The target is a DUF1488 domain-containing protein from Pseudomonadota.

Target sequence: MISPGIDFDGARTYLAEAQCVLFTARRGERTLRCYVTRRTLAARFGVDADPGEPPSEHALRCYDTNRHHIEAAARSLIERHGAPRGALMIDIAGAYFAASDV

Starting nanobody, numbered sequentially along the chain: QVQLQESGGGLVQAGGSLRLSCAASGSTSRIALMDWDRQAPGKQRELVATIISDGKIEYADSVKGRFTISRDNAKNTVYLQMNSLKPEDTAVYYCNALALSSSGRLNDYWGQGTQVTVSS

Folding the sequences together gives this model.
């Protein structure tokens, strides 16, 4: 049986308490939540902040610029580990990005 | 650790209203957002409404205009006001909190759920 593909709806938000960008993947009717920390974004995609830029705006800009790579890492994690029952939190640590991308 | 307790479910006629409550306790200062999710029989759990700690609110399209999420910060309690209820809103409603653990990772915490049944 072919599993449903994994889609991303393009929405994302910044969570200040965790200093991360949260985004949503869908597999069929399942909603899967993913996050990537500001630290991981800086380490992998080190775009300089503008003077006075709030950390939330910088993190979102880094995420938006690198969305394709981040979604690919999330897809790979979901495919490798499956979609467990209930809401899924996927920590997208820097180790999930291909070395050729950084 | 965060503990969540839902209440307010029950049986209601179509077109009626219910208000759900979710009381959070424990390490509540580390909560980044709180959700209401629901699971109808034979279906996957789906997101209904979200309130982020900064006050941003999001709704599933199927409930926009009918449901309202709110928070009482003094009580660490989130509410879901459900108006114009339809039989398809019948589900177990779960409260979820996304909170920062001591290790710095985000964890989901779930309540036990409260049944909402909407009769035609």

Every structure and binding outcome described here is predicted by computation rather than measured.

## Mutant 1

Q: How does Ala32Tyr/Ser53His stack up against the starting design on predicted binding?

A: Behind it. Originally, the binder's Ala32 in CDR1 rests against target Leu15, and its Ser53 in CDR2 hydrogen-bonds to target Glu17. The mutant has no reliable docked position. Two rings may be too bulky for these sites, though neither is tested alone.

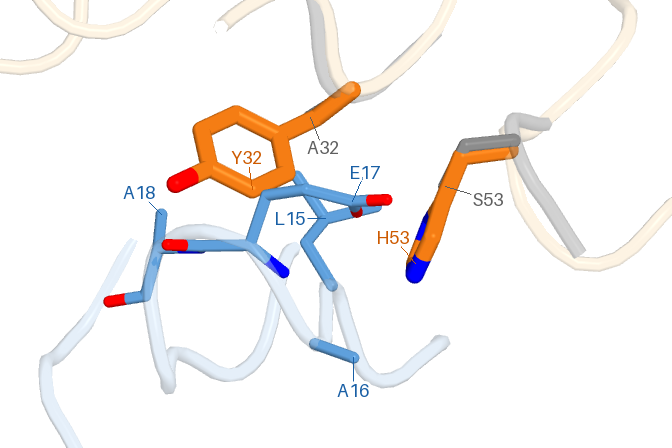
Ala32Tyr/Ser53His is overlaid on the earlier pose near target Leu15 and Glu17, with old side chains gray, new ones orange and target residues blue. In every panel, a dashed line is a polar contact in that particular model; the text counts only contacts that most of the models share.

## Mutant 2

Q: Consider Ala32Lys/Lys56His. Does it raise, lower or preserve predicted binding?

A: It lowers it, and no dependable complex emerges. Lys56 in the binder's CDR2 only grazes target Thr13 beforehand, so the likelier problem is a long, charged lysine replacing alanine beside the target's nonpolar Leu15.

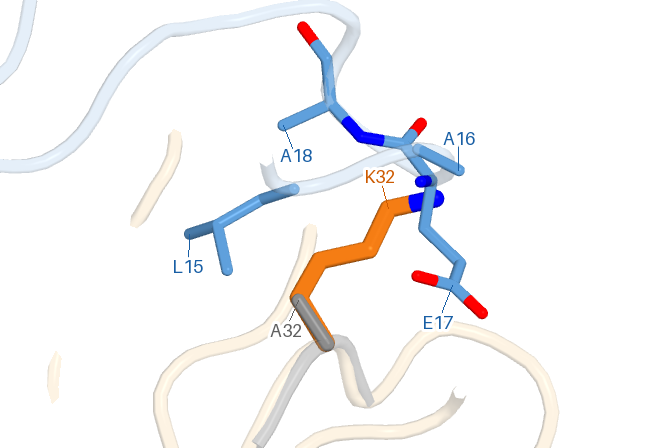
Ala32Lys is overlaid on the earlier pose near target Leu15 and Glu17.

## Mutant 3

Q: Is Ser53Asp/Arg105Gly a favorable change for predicted binding?

A: No, unfavorable. The substitutions replace the serine bonded to target Glu17 and the CDR3 arginine that forms a salt bridge with target Asp91. Docking becomes uncertain, perhaps because aspartate repels the glutamate, perhaps because glycine cannot keep the bridge.

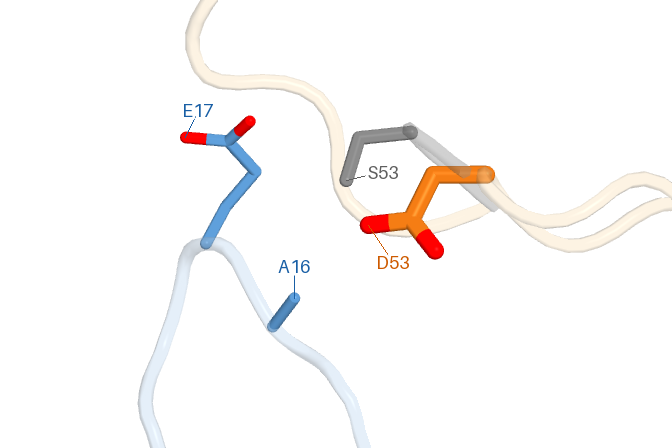
Ser53Asp is shown with target Ala16 and Glu17.

## Mutant 4

Q: Good or bad for predicted binding: Asp35Asn/Leu100Pro?

A: Good, and this becomes the best design so far. Binder position 35 trades a salt bridge with target Arg33 for a faint contact. In CDR3, Leu100 lies against target Ala18, whereas proline just brushes target Glu17. The binder shifts, bringing its framework Leu47 against target Thr31 and Arg33. That new packing may outweigh the local losses.

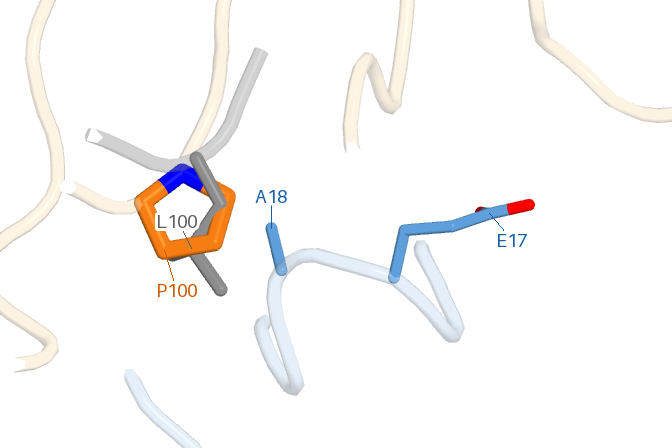
Leu100Pro is shown with target Glu17 and Ala18.

## Mutant 5

Q: Is predicted binding lost, kept or gained with Ile31Val/Ala32Leu?

A: It declines sharply. Beforehand, both CDR1 residues lightly touch target Glu17, and Ala32 also skims target Leu15 and Ala18. The mutant cannot be placed with confidence. Leucine may crowd this patch, as tyrosine and lysine might, although the shorter valine could also contribute.

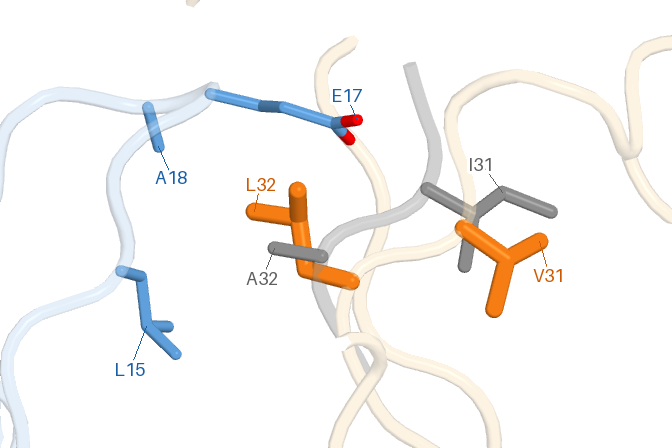
Ile31Val/Ala32Leu is shown with target Leu15, Glu17 and Ala18.

## Mutant 6

Q: How does Ile52Trp/Leu98Ile compare with the best design so far on predicted binding?

A: Far behind it. The binder's Ile52 in CDR2 sits against target Thr13 and Leu15, while its Leu98 in CDR3 just reaches target Tyr35. Replacing both leaves no convincing complex. Tryptophan may be too large, or isoleucine's branch near the backbone may fit poorly.

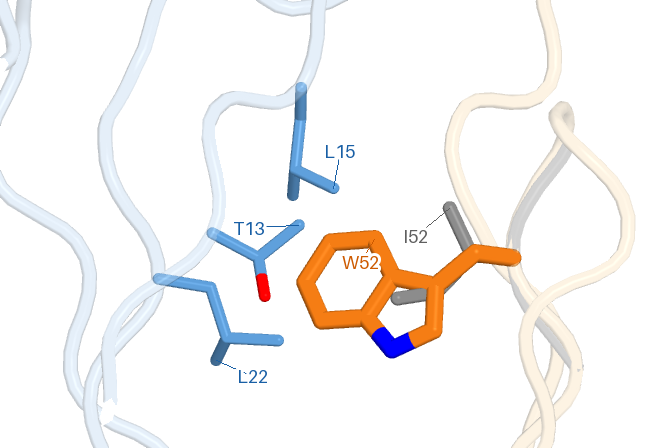
Ile52Trp is overlaid on the earlier pose near target Thr13, Leu15 and Leu22.

## Mutant 7

Q: Consider Leu98Trp/Leu106Lys. Does it raise, lower or preserve modelled binding?

A: It lowers it greatly, leaving the docking unresolved. Leu106 in the binder's CDR3 nestles against target Ala18, Tyr35 and Met89, a largely nonpolar patch that probably suits lysine poorly. Tryptophan also adds considerable bulk where Leu98 grazes target Tyr35.

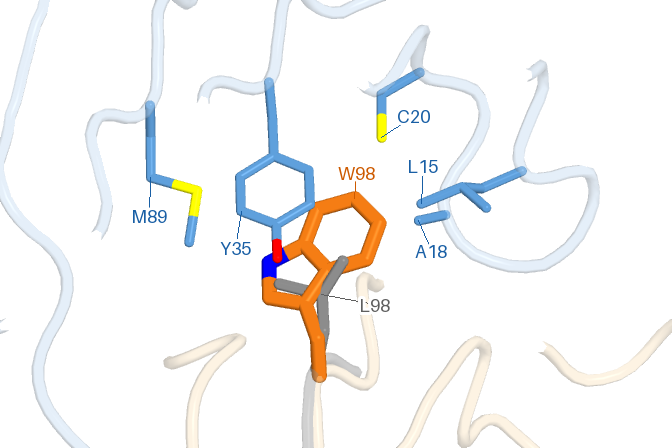
Leu98Trp is overlaid on the earlier pose near target Ala18, Tyr35 and Met89.

## Mutant 8

Q: Is Asn35Arg/Leu106Val expected to favor binding?

A: No, it is strongly unfavorable, with no trustworthy placement. The binder's Asn35 lightly touches target Arg33, so arginine would bring two positive charges together. Valine stays nonpolar but may be too short to cover target Ala18, Tyr35 and Met89 as leucine does.

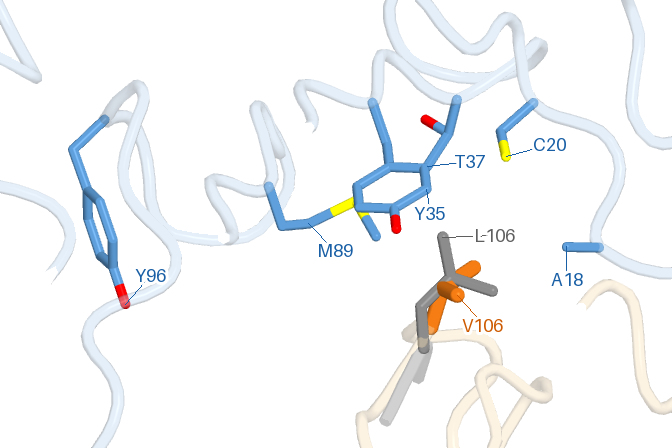
Leu106Val is shown with target Ala18, Tyr35 and Met89.

## Mutant 9

Q: Good or bad for modelled binding: Thr50Ala/Glu58Leu?

A: Good, and both CDR2 substitutions are carried forward. Neither original residue contacts the target consistently, nor does the new Ala50. Leu58 brushes target Leu22 and Thr24, an uncharged strand surface that may prefer leucine to glutamate. The gain could also come from the binder's framework, where Gln44 adds a hydrogen bond to target Arg30 and contact with target Pro84, and Arg45 meets target Arg85.

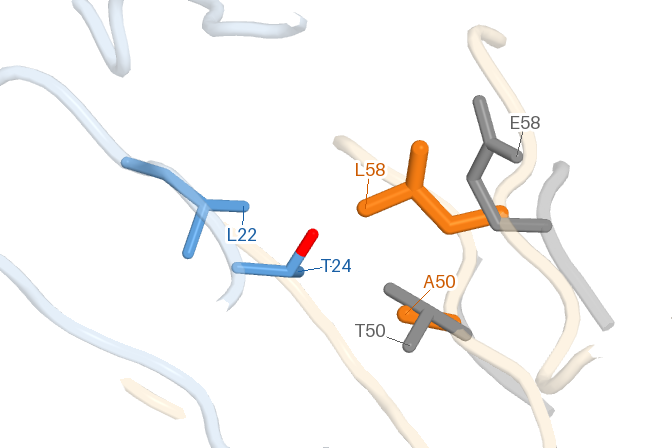
Thr50Ala/Glu58Leu is shown with target Leu22 and Thr24.

## Mutant 10

Q: Is modelled binding lost, kept or gained with Leu98Phe/Asp108Ser?

A: It falls steeply. In the best design so far, CDR3's Leu98 leans on target Tyr35, while its Asp108 forms a salt bridge with target Arg33 and contacts target Val102. The mutant's position is uncertain. The rigid phenyl ring, the missing charge or both could be responsible.

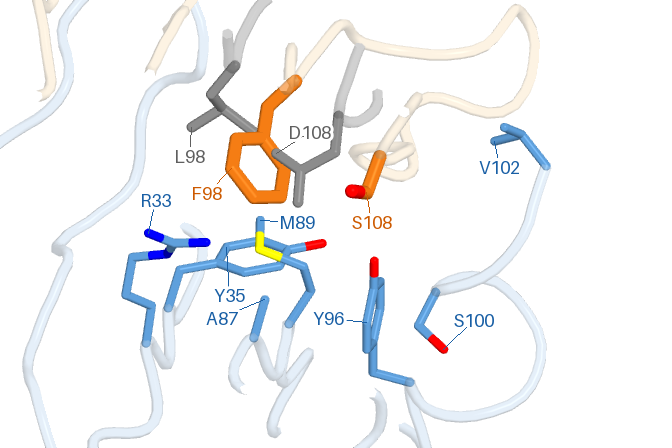
Leu98Phe/Asp108Ser is shown with target Arg33, Tyr35 and Val102.

## Mutant 11

Q: How does Ile52Thr/Asn107Val stack up against the best design so far on predicted binding?

A: Ahead of it, so both substitutions stay. The binder's smaller Thr52 keeps isoleucine's contact with target Leu15 but gives up target Thr13, which now hydrogen-bonds to binder Lys56. In CDR3, Val107 skims target Val102, where asparagine has no lasting contact. Binder Leu33 also settles against target Leu22 and Tyr35, suggesting a closer overall fit.

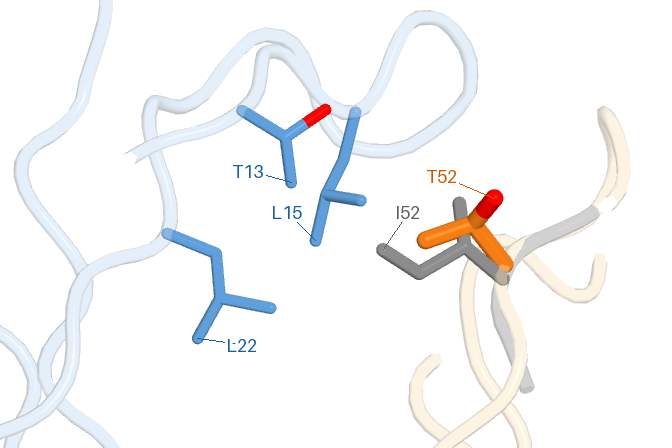
Ile52Thr is shown with target Thr13, Leu15 and Leu22.

## Mutant 12

Q: Consider Asn35Arg/Leu106Ser. Does it raise, lower or preserve predicted binding?

A: It lowers it greatly. Beforehand, binder Asn35 lies against target Arg33, and binder Leu106 against target Ala18 and Met89. Afterward there is no reliable complex. Charge repulsion is again plausible, and a small, polar serine is unlikely to replace leucine's nonpolar surface.

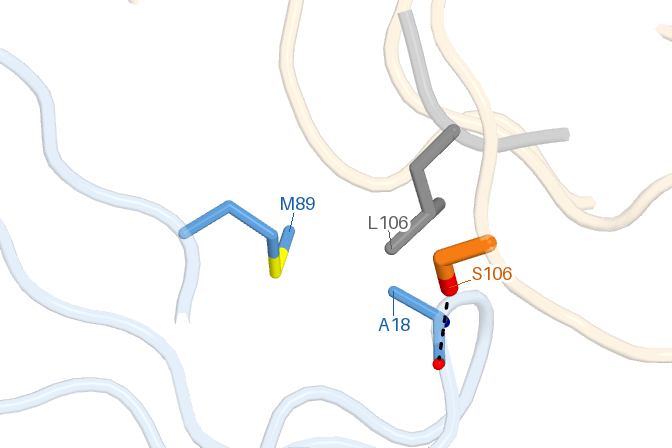
Leu106Ser is shown with target Ala18 and Met89.

## Mutant 13

Q: Is Arg30His/Asp108Thr a favorable change for predicted binding?

A: Yes, favorable, and both substitutions are kept. Binder position 30 in CDR1 grazes target Glu17 either way. Position 108 loses its salt bridge with target Arg33 and now only brushes target Val102. The binder also loses Asn35's packing against target Arg33, Arg45's against target Arg85, and Leu47's backbone hydrogen bond with target Thr31. These contacts do not explain the gain, but the salt bridge appears dispensable.

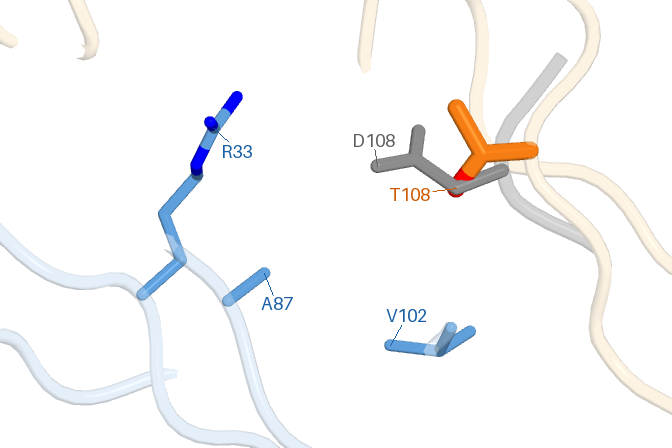
Asp108Thr is shown with target Arg33, Ala87 and Val102.

## Mutant 14

Q: Good or bad for predicted binding: Ala50Thr/Ser102Arg?

A: Bad. Unlike alanine, the binder's restored Thr50 just reaches target Arg33, while CDR3 position 102 has no consistent contact in either form. Binder Leu33 exchanges target Leu22 for Leu15, Asn35 presses against target Arg33, and Lys56 gains a hydrogen bond to target Thr13. These mixed changes offer no clear cause.

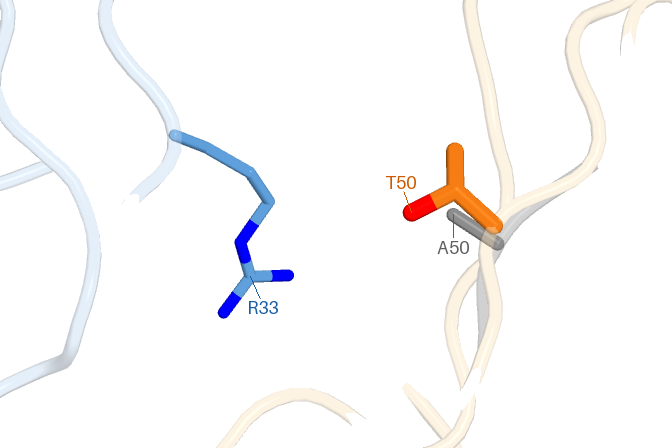
Ala50Thr is shown with target Arg33.

## Mutant 15

Q: Is predicted binding lost, kept or gained with Leu33Glu/Leu98Pro?

A: It drops sharply. Where binder Leu33 covers target Leu22 and Tyr35, glutamate leaves Leu22, adds a hydrogen bond to Tyr35 and forms a salt bridge with target Arg33. Pro98 retains leucine's contact with target Tyr35, but the binder docks differently. Burying a charge or constraining CDR3 with proline may cost more than the new bonds repay.

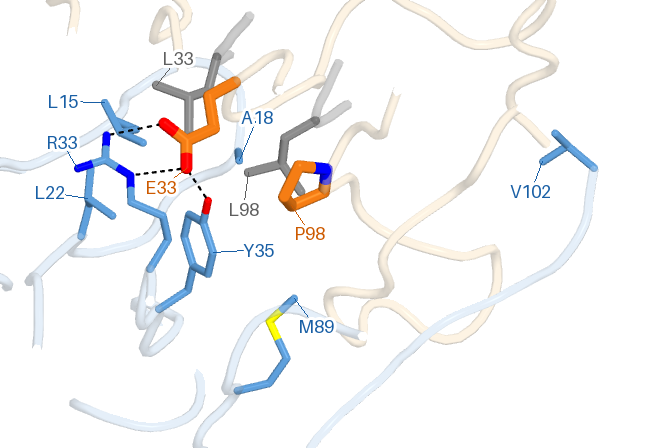
Leu33Glu/Leu98Pro is shown with target Leu22, Arg33 and Tyr35.

## Mutant 16

Q: How does Ala32Ile/Ser53His compare with the best design so far on modelled binding?

A: Far behind it. The binder's Ala32 against target Leu15 and its Ser53 bond to target Glu17 give way to an uncertain complex. Every larger residue tried at position 32 accompanies a decline, which suggests limited room, although each comes with a second substitution.

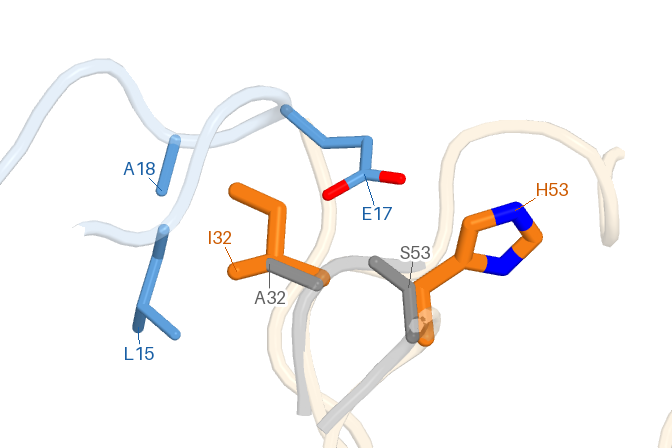
Ala32Ile/Ser53His is overlaid on the earlier pose near target Leu15, Glu17 and Ala18.

## Mutant 17

Q: Consider Leu33Tyr/Asn35Trp. Does it raise, lower or preserve predicted binding?

A: It lowers it severely. Beforehand, binder Leu33 fits against target Leu22 and Tyr35, and binder Asn35 hydrogen-bonds to target Arg33. No dependable docking remains, possibly because two large aromatic side chains overfill the space between CDR1 and the target's strands.

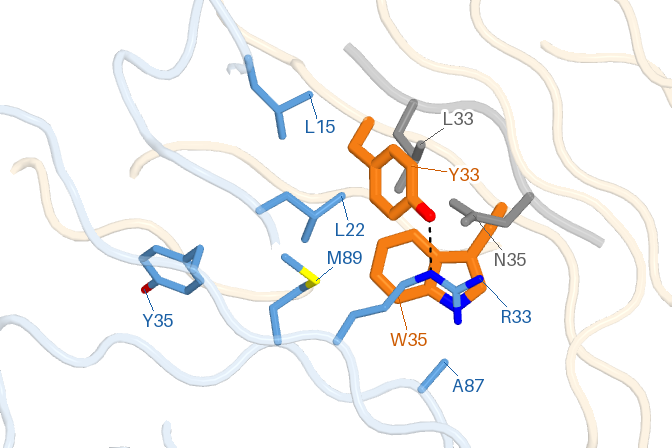
Leu33Tyr/Asn35Trp is shown with target Leu22, Arg33 and Tyr35.

## Mutant 18

Q: Is Leu58Trp/Leu106His expected to favor binding?

A: No, it is strongly unfavorable. Binder position 58 moves from grazing target Leu22 and Thr24 to resting on target Thr31, and binder Asn35 gains packing against target Arg33. His106 keeps leucine's contact with target Ala18 and hydrogen-bonds to the backbone of target Glu17, but loses target Met89. That nonpolar contact may matter more than the additions, though tryptophan could share the blame.

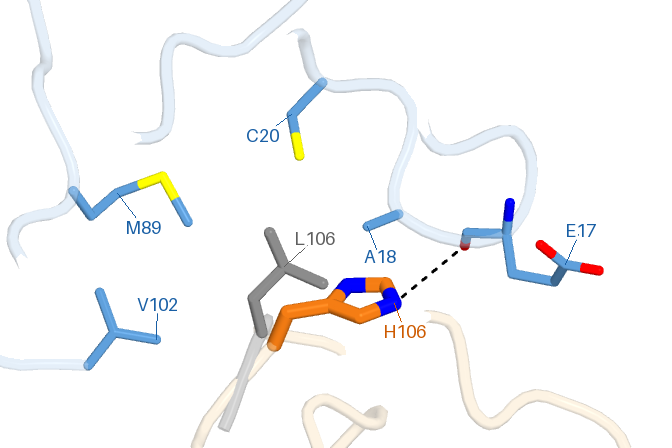
Leu106His is shown with target Glu17, Ala18 and Met89.

## What the predictions favor

The best design overall is mutant 13, which carries Arg30His/Asp35Asn/Thr50Ala/Ile52Thr/Glu58Leu/Leu100Pro/Asn107Val/Asp108Thr. It is predicted to bind far better than the starting design, with a confidently modelled interface.

Final sequence: QVQLQESGGGLVQAGGSLRLSCAASGSTSHIALMNWDRQAPGKQRELVAAITSDGKILYADSVKGRFTISRDNAKNTVYLQMNSLKPEDTAVYYCNALAPSSSGRLVTYWGQGTQVTVSS

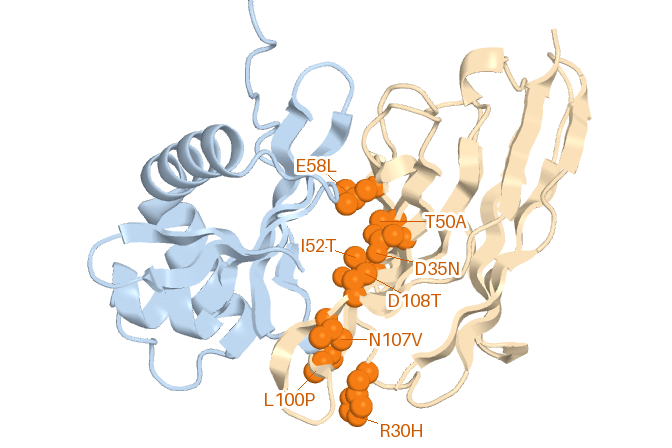
The final complex shows the target in pale blue and the binder in pale orange, with side chains that differ from the start as orange spheres.

The predictions favor a binder with medium-sized nonpolar side chains on the target's hydrophobic surface: Leu33 against target Leu22 and Tyr35, Leu98 against target Tyr35, and Leu106 against target Ala18 and Met89. Target Leu15 appears to suit small partners, the binder's Ala32 and Thr52.

Polar residues complete the interface. Binder Ser53 hydrogen-bonds to target Glu17, and binder Asn35 to target Arg33. In the binder's framework, Asp37 and Asp61 form salt bridges with target Arg33 and Arg26 respectively, while Gln44 and the backbone of Arg45 hydrogen-bond to target Arg30. Binder Leu47 adds packing against target Thr31 and Arg33. These framework positions are never varied, so their preferences are untested.

The predictions argue against enlarging binder positions 32 and 53, placing arginine or tryptophan at 35, or replacing the leucines at 33, 98 and 106. Because the substitutions come in pairs, each of these preferences is an inference. Overall, fit appears to count for more than added polar bonds, since two improved mutants give up a salt bridge and one much poorer mutant gains one.